The target is a KOW domain-containing protein from Streptomyces.

Target sequence: MVGLITAGAVDAHLPLLTRTIQQRHRQVREKDAQRAMAAVPLGARVRINRTAVPQYLRGTTGTVTGFTGRKVEILLDRSHGRCGSCLVRVGPLSVDVLDPG

Starting nanobody, numbered sequentially along the chain: QVQLVESGGGLVQPRGSLRLSCAASGFIDDFIVMSWYRQAPGKEREMVSTIFIKKPFTNYSDSVKGRFTISRDNAKNTVYLHMNSLKPEDTAVYYCNAASDDENPWGQGTQVTVSS

Co-folded model of the target and the binder:
Amino acid sequence: MVGLITAGAVDAHLPLLTRTIQQRHRQVREKDAQRAMAAVPLGARVRINRTAVPQYLRGTTGTVTGFTGRKVEILLDRSHGRCGSCLVRVGPLSVDVLDPG
Amino acid sequence: QVQLVESGGGLVQPRGSLRLSCAASGFIDDFIVMSWYRQAPGKEREMVSTIFIKKPFTNYSDSVKGRFTISRDNAKNTVYLHMNSLKPEDTAVYYCNAASDDENPWGQGTQVTVSS
């Protein structure tokens, strides 16, 4: 396949191949998120990792309280002074399950 | 909105015991979890214990594990924190918190002081 692409043998199909590859990447990422979601049990001790969008959440720890849509709900161990809520929602790929011991 | 009112705080000697209560103005069955947090002067508010309302899970911070017990009485819409073997380090304002999909109310806090 790579040789045919570099040789120009499939140039008329490059827009379709690009879209197909992009769709497959999205499907793989969604599968990874679903697998990560399934690996995070209710009540689990977790750390929010460096991929979390709100930077103040990165490195924080908490307890999984539930799941909403494609997100994990976490009750944080510490209330950070300017947030009024200790309940946060993050993507499952942003959550690392802590070793129970 | 559900309101939470803490009570039972006070001054106690080291190795003493206290029971805190958090009374809810509505059914606690509507919440996912209820928790106790505490805040010592100059420190961030930190989780002490959490009880799941509809699941048999409880969590404790490492600093209180084995000394504190969280429990609930659904008939009274009340969550308790039984504190034993109290240490000066447990001195803080203790806050009740509840969380659901719709709301995450806090109580006003109750002071616990363990004399040194």

All structures and outcomes here come from computational predictions assessed at the binding interface, not from measurements.

## Positions 52, 55, 57 and 97

What happens when the binder takes glutamine in place of Phe52, arginine in place of Lys55, aspartate in place of Phe57 and phenylalanine in place of Asn97?

Binding is predicted to be impaired, and no reliable pose emerges. In CDR2, Phe52 lies against the target's Leu42, Gly43, Thr63 and Thr65, and Lys55 against Leu42; the other two barely reach the target. Losing nonpolar cover may matter, but no single change can be blamed. The starting design remains the reference, the best so far.

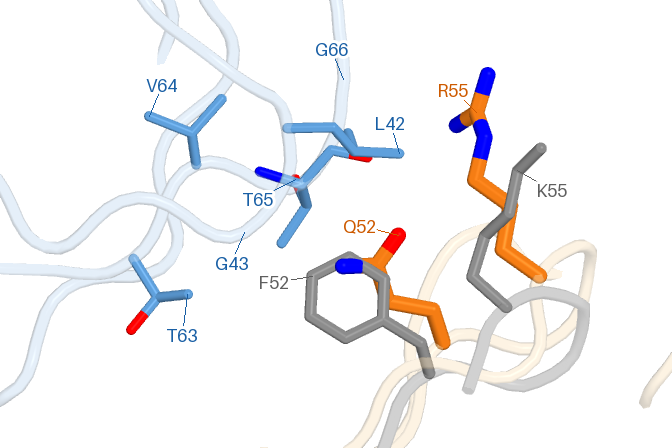
Glutamine in place of Phe52 and arginine in place of Lys55 near the target's Leu42 and Thr65, with old side chains gray, new ones orange and target residues blue. Dashes in these pictures mark polar contacts in a single prediction; a bond that most other predictions lack is treated as absent in the text.

## Position 35

What does leucine in place of the binder's Ser35 do?

It is predicted to impair binding and is dropped. This CDR1 serine only grazes the target's Leu75, and the variant has no dependable pose. There may be too little room for leucine, though the contacts do not say.

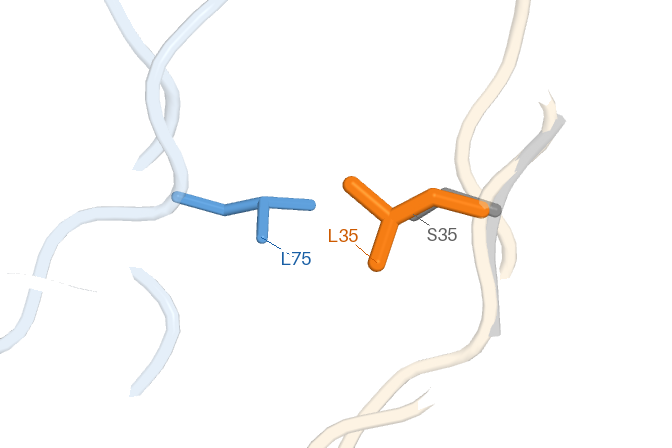
Leucine in place of Ser35 near the target's Leu75, with the variant laid onto the earlier design's pose.

## Position 32

How does the binder fare with arginine in place of Ile32?

Predicted binding improves, and this becomes the reference. Ile32, in CDR1, rests on the target's Thr65, whereas arginine forms a salt bridge with the target's Glu73. That pairing of opposite charges appears to outweigh the approach to the target's positively charged Arg89.

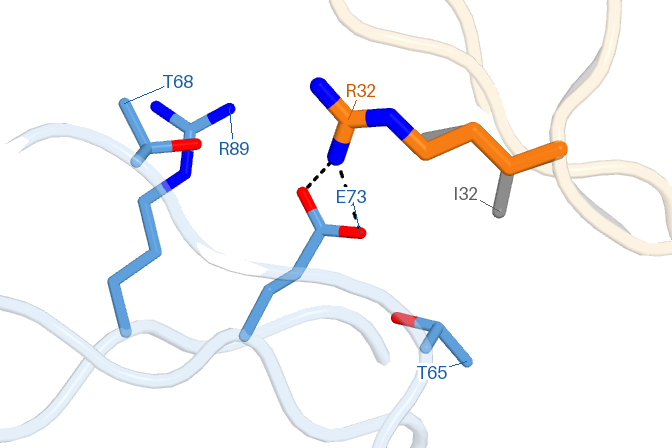
Arginine in place of Ile32, with the target's Thr65, Glu73 and Arg89.

## Positions 33 and 52

What about leucine in place of the binder's Val33, together with serine in place of Phe52?

The pair is predicted to impair binding, so neither stays. Val33 in CDR1 touches the target's Thr65, and Phe52 covers Leu42, Gly43 and the strand from Thr63 to Thr65. The variant cannot be placed with confidence. Serine may leave that patch bare, or leucine may crowd it.

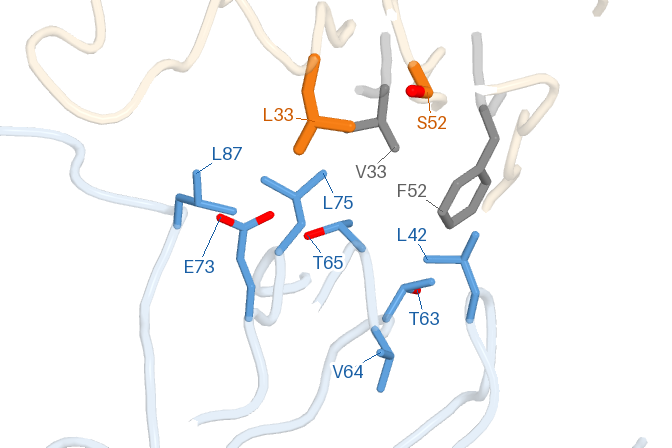
Leucine in place of Val33 and serine in place of Phe52, near the target's Leu42 and Thr65.

## Position 52

What follows from tyrosine in place of the binder's Phe52?

The prediction is sharply impaired binding with an uncertain pose, and phenylalanine stays. Tyrosine adds only a hydroxyl to the ring that lies on the target's Leu42, Gly43 and Thr63 to Thr65. The patch may offer that group neither space nor a hydrogen-bond partner.

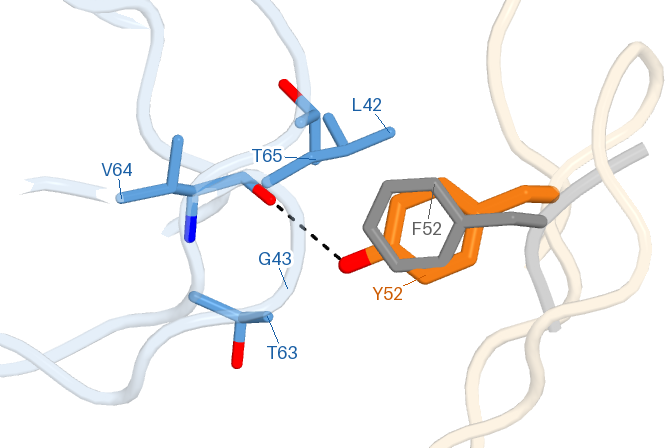
Tyrosine in place of Phe52, with the target's Leu42, Gly43 and Thr63 to Thr65.

## Charge at position 32

What is the effect of glutamate in place of the binder's Arg32?

This change is predicted to impair binding severely and is discarded. Arginine pairs with the target's Glu73; with glutamate, no credible pose is found. A negative charge could in principle suit the target's nearby Arg89, but the result suggests that Glu73 decides which charge belongs here.

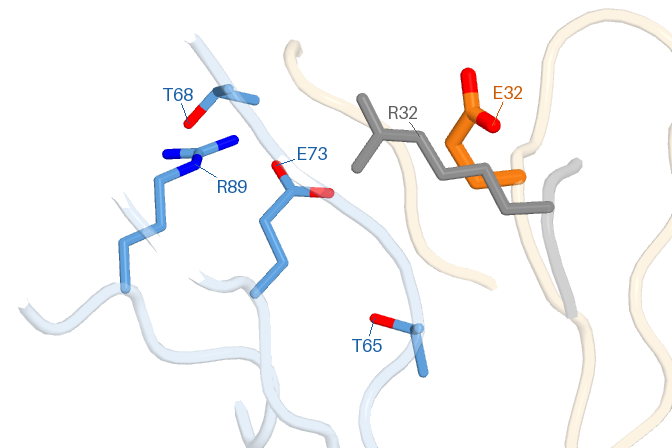
Glutamate in place of Arg32, with the target's Glu73 and Arg89.

## Positions 55 and 59

How does the binder respond to isoleucine in place of Lys55 and tyrosine in place of Asn59?

Together they are predicted to improve binding, and both enter the reference. Isoleucine keeps lysine's contact with the target's Leu42, now with a wholly nonpolar side chain. Also in CDR2, Asn59 hydrogen-bonds to the backbone of the target's Gly43, while tyrosine both lies against the target's Arg45 and hydrogen-bonds to it.

Elsewhere, the binder's Phe57 shifts from Leu42 to Gly43, its Asn104 stops packing against Ser85, and its Asp101 is no longer close to the like-charged Glu73. This step cannot divide the credit between the two changes.

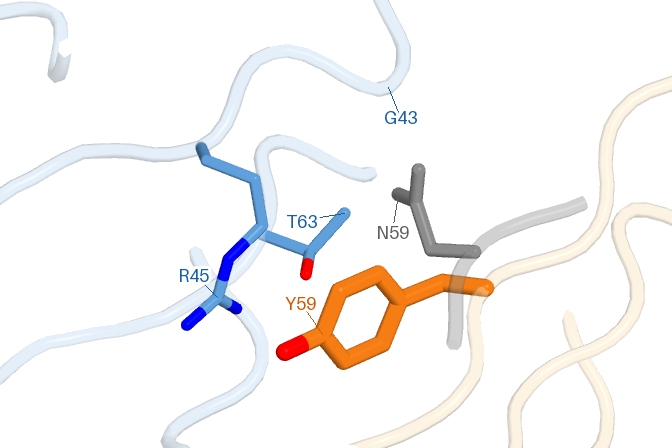
Tyrosine in place of Asn59, with the target's Gly43, Arg45 and Thr63.

## Position 59

Where does methionine in place of the binder's Tyr59 lead?

It leads to heavily impaired predicted binding and no settled pose, so tyrosine is retained. Methionine is large and nonpolar, but lacks tyrosine's flat ring and hydroxyl. Bulk alone seems insufficient against the target's Arg45.

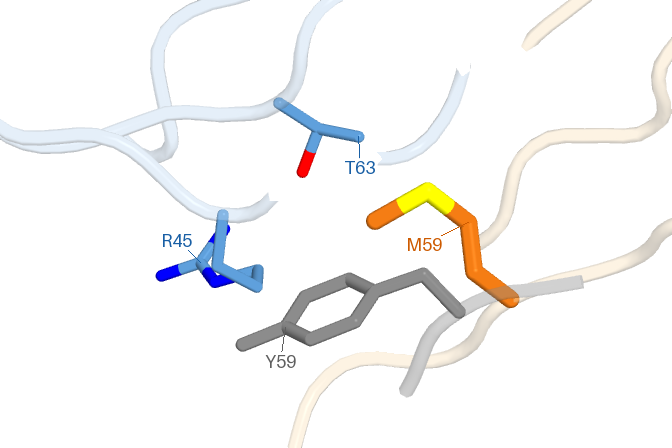
Methionine in place of Tyr59, with the target's Arg45 and Thr63.

## Positions 57 and 59

What if the binder has tyrosine in place of Phe57 and aspartate in place of Tyr59?

Binding is predicted to be greatly impaired, and the reference stands. Phe57 sits on the target's Gly43 and Tyr59 on its Arg45; the variant has no trustworthy pose. Aspartate complements arginine's charge but may be too short to replace the ring, and the hydroxyl added at 57 could also contribute.

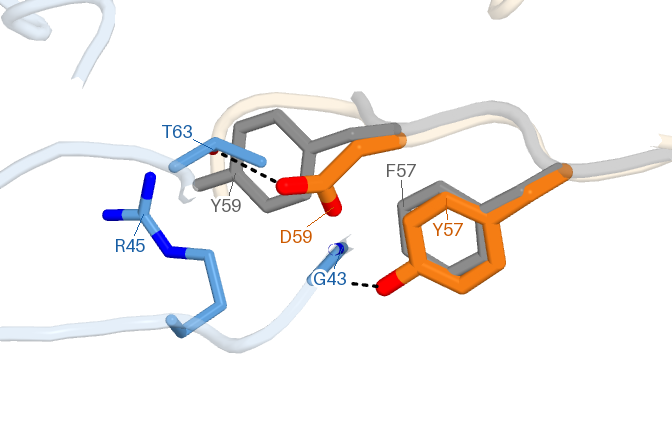
Tyrosine in place of Phe57 and aspartate in place of Tyr59, near the target's Gly43, Arg45 and Thr63.

## Side-chain length at position 32

How does threonine in place of the binder's Arg32 turn out?

It is predicted to impair binding strongly, leaving the pose in doubt, and is not kept. Short and neutral, threonine cannot form the salt bridge with the target's Glu73. Merely avoiding a negative charge here appears not to be enough.

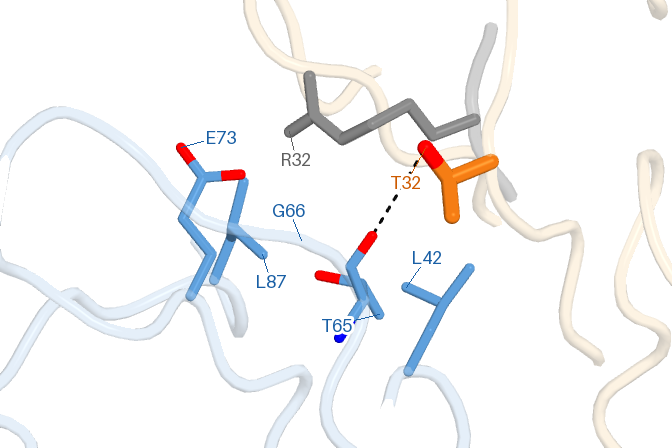
Threonine in place of Arg32, with the target's Thr65, Gly66 and Glu73.

## Positions 32 and 97

What comes of tyrosine in place of the binder's Arg32, with leucine in place of Asn97?

Predicted binding is badly impaired, with no convincing pose, and both are set aside. Tyrosine gives up the charge that pairs with the target's Glu73, while Asn97 in CDR3 only brushes the target's Leu75 and Cys86. The lost salt bridge is a plausible cause, though leucine may share the blame.

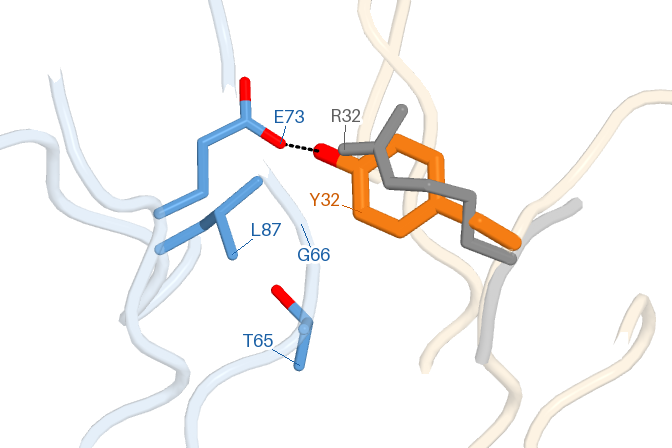
Tyrosine in place of Arg32, with the target's Thr65, Glu73 and Leu87.

## Position 50

What does the binder make of leucine in place of Thr50?

The change is predicted to improve binding and joins the reference. This CDR2 threonine hardly reaches the target's Leu75, whereas leucine settles against the target's Thr63, which the binder's Phe52 now leaves. In the framework, the binder's Met47 gains contact with Leu75 and its Arg45 a backbone hydrogen bond to Ser79. The longer nonpolar side chain probably fills spare space.

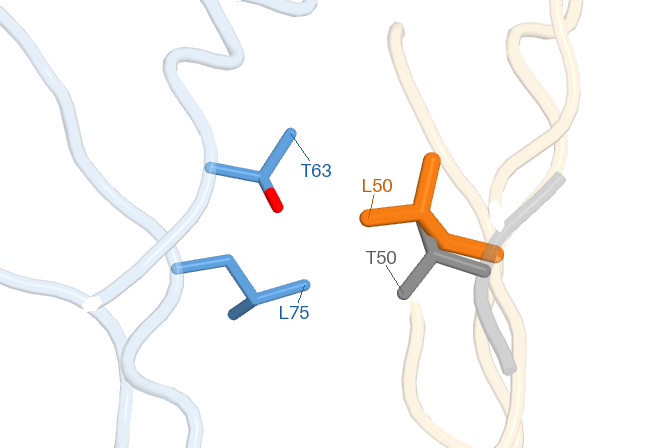
Leucine in place of Thr50, with the target's Thr63 and Leu75.

## Positions 30, 33, 52 and 57

What happens with serine in place of the binder's Asp30, alanine in place of Val33, leucine in place of Phe52 and arginine in place of Phe57?

The set is predicted to improve binding, and all four are carried forward. Position 30 makes no lasting contact either way, and Ala33 still touches the target's Thr65. Leu52 keeps Leu42 and Thr65 but lets go of Gly43. Position 57 also leaves Gly43, its arginine just skimming the target's Gly101.

Meanwhile, the binder's Arg32 trades a hydrogen bond to the Thr65 backbone for packing against that residue, and is no longer near Arg89. Its Leu50 reaches Leu75, and its Asp101 gains a backbone hydrogen bond to Arg89. Smaller side chains may let the surfaces fit more snugly, but no change is isolated.

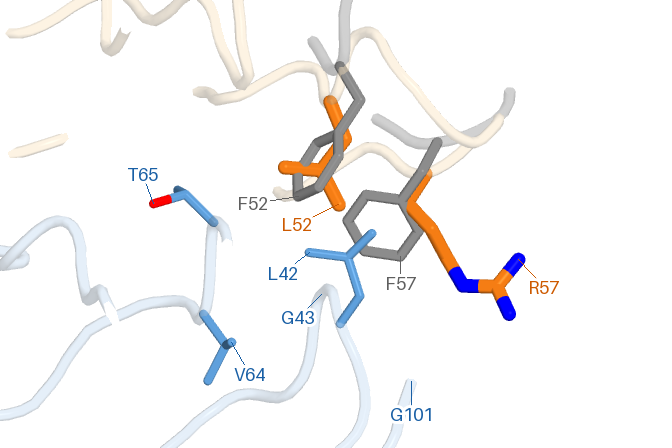
Leucine in place of Phe52 and arginine in place of Phe57, with the target's Leu42, Gly43, Thr65 and Gly101.

## Positions 32 and 59

How does the binder do with isoleucine in place of Arg32 and asparagine in place of Tyr59?

Restoring these starting residues is predicted to impair binding substantially, so the reference holds. Arg32 engages the target's Thr65 and Glu73, and Tyr59 its Arg45. Without them the pose is unresolved, suggesting that the present interface depends on one or both.

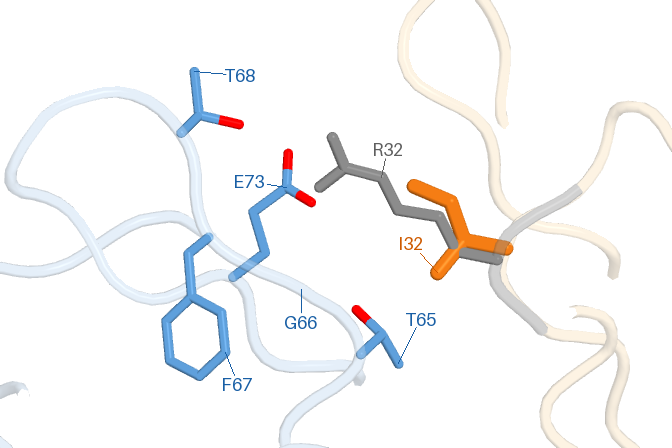
Isoleucine in place of Arg32, with the target's Thr65 and Glu73.

## Positions 32, 50, 55 and 59

And with isoleucine in place of the binder's Arg32, threonine in place of Leu50, lysine in place of Ile55 and asparagine in place of Tyr59?

Again the prediction is severely impaired binding without a reliable pose, and nothing is adopted. These reversions also replace the nonpolar side chains lying on the target's Thr63, Leu75 and Leu42. The remaining changes at 30, 33, 52 and 57 apparently cannot support the interface by themselves.

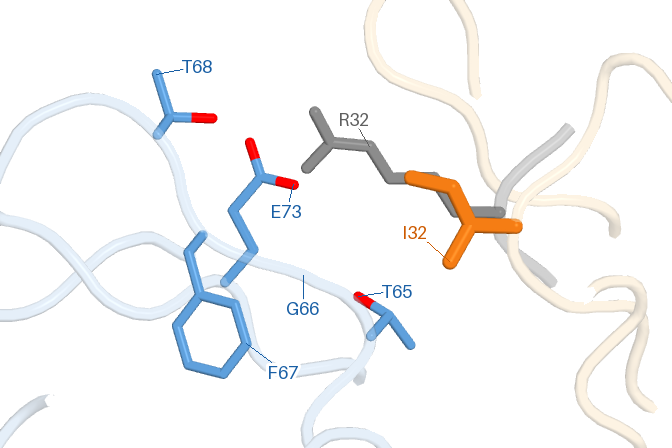
Isoleucine in place of Arg32, near the target's Thr65 to Thr68 and Glu73.

## Side-chain size at position 50

What results from glycine in place of the binder's Leu50?

Glycine is predicted to impair binding, and leucine stays. Contact from this position with the target's Thr63 and Leu75 disappears. The binder's Tyr59 moves onto Thr63, losing its packing and hydrogen bond with the target's Arg45. Leu50 therefore seems both to fill space and to keep its neighbor in position.

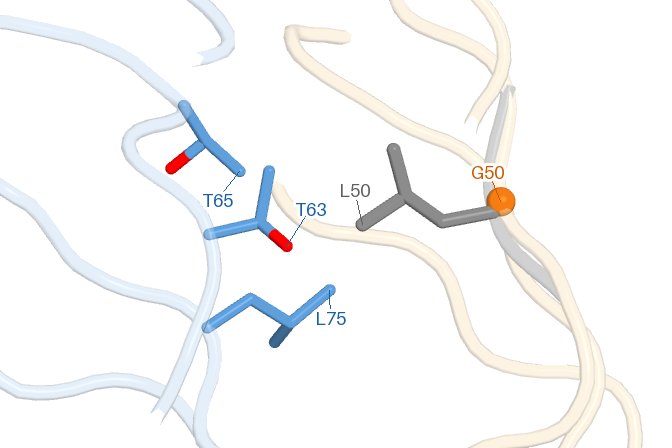
Glycine in place of Leu50, with the target's Thr63, Thr65 and Leu75.

## Positions 50, 52, 101 and 104

What about isoleucine in place of the binder's Leu50, proline in place of Leu52, valine in place of Asp101 and aspartate in place of Asn104?

A large impairment of binding is predicted, with no clear pose, and all four are dropped. The leucines cover the target's Thr63, Leu75, Leu42 and Thr65. In CDR3, Asp101 makes a backbone hydrogen bond to Arg89, and Asn104 hydrogen-bonds to Ser85 and the backbone of Cys86 and Leu87. Proline may distort CDR2, and aspartate lacks asparagine's side-chain hydrogen-bond donor, but the causes cannot be separated.

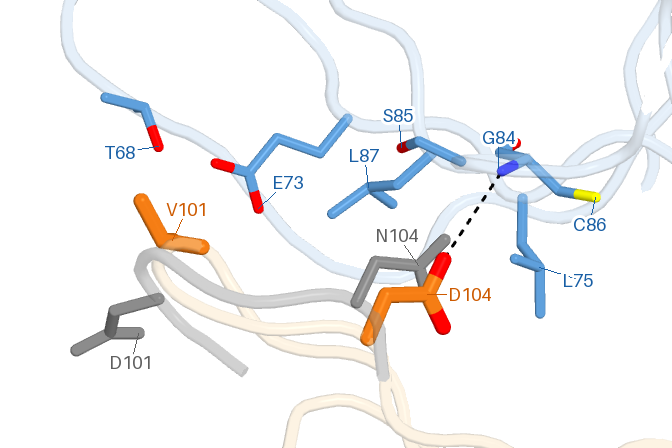
Valine in place of Asp101 and aspartate in place of Asn104, near the target's Glu73 and Gly84 to Leu87.

## Positions 52 and 59

What is the outcome of phenylalanine in place of the binder's Leu52 and asparagine in place of Tyr59?

The two are predicted to impair binding, and neither is kept. Phenylalanine retains the target's Leu42 and Thr65 and adds Gly43, but asparagine only grazes Gly43, Arg45 and Thr63. The binder's Arg32 also stops packing against Thr65. Losing tyrosine's hold on the target's Arg45 is the likelier cause, though it is not tested alone here.

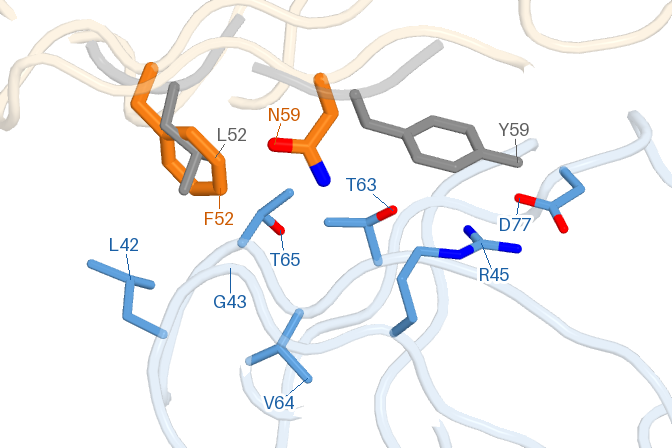
Phenylalanine in place of Leu52 and asparagine in place of Tyr59, with the target's Leu42, Gly43, Arg45 and Thr65.

## The overall design

The best design carries Ser30, Arg32, Ala33, Leu50, Leu52, Ile55, Arg57 and Tyr59. It has a confidently modelled interface and is predicted to improve binding greatly over the start.

Final sequence: QVQLVESGGGLVQPRGSLRLSCAASGFIDSFRAMSWYRQAPGKEREMVSLILIKIPRTYYSDSVKGRFTISRDNAKNTVYLHMNSLKPEDTAVYYCNAASDDENPWGQGTQVTVSS

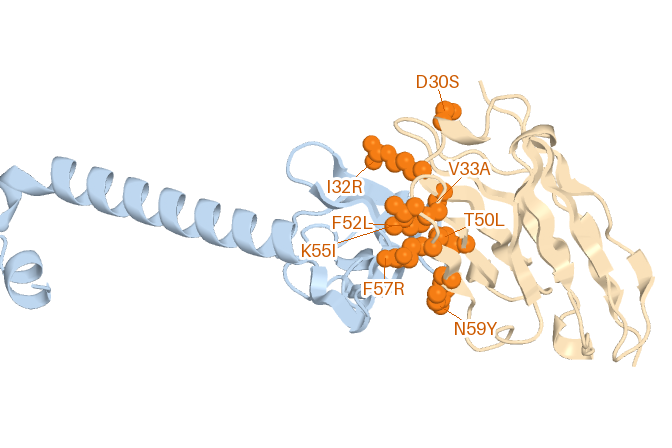
The whole final complex, with the target pale blue, the binder pale orange and side chains that differ from the start as orange spheres.

## What does this target want from a binder?

The predictions favor a long, positive side chain at binder position 32, where arginine pairs with the target's Glu73, and tyrosine at 59, offering a ring and a hydrogen bond to the target's Arg45. They also favor nonpolar cover: Leu50 on the target's Thr63 and Leu75, Leu52 on Leu42 and Thr65, Ile55 on Leu42, and the small Ala33 on Thr65. Only Arg32 and Leu50 are shown to help when introduced alone.

The modelled interface also rests on the binder's framework, which no step varies. Its Arg45 and Met47 pair backbones with the target's Ser79 and Asp77, Glu46 forms a salt bridge with Arg78, and Tyr37 and Trp106 lie against Cys86. In CDR3, Ala99, Asp101 and Asn104 engage the target between Ser85 and Arg89.

The predictions argue against glutamate or threonine at binder position 32, leucine at 35, glycine at 50, tyrosine at 52 and methionine at 59. Other polar residues or proline at 52, and short side chains at 59, also look unfavorable, though those losses come only in combination with other changes.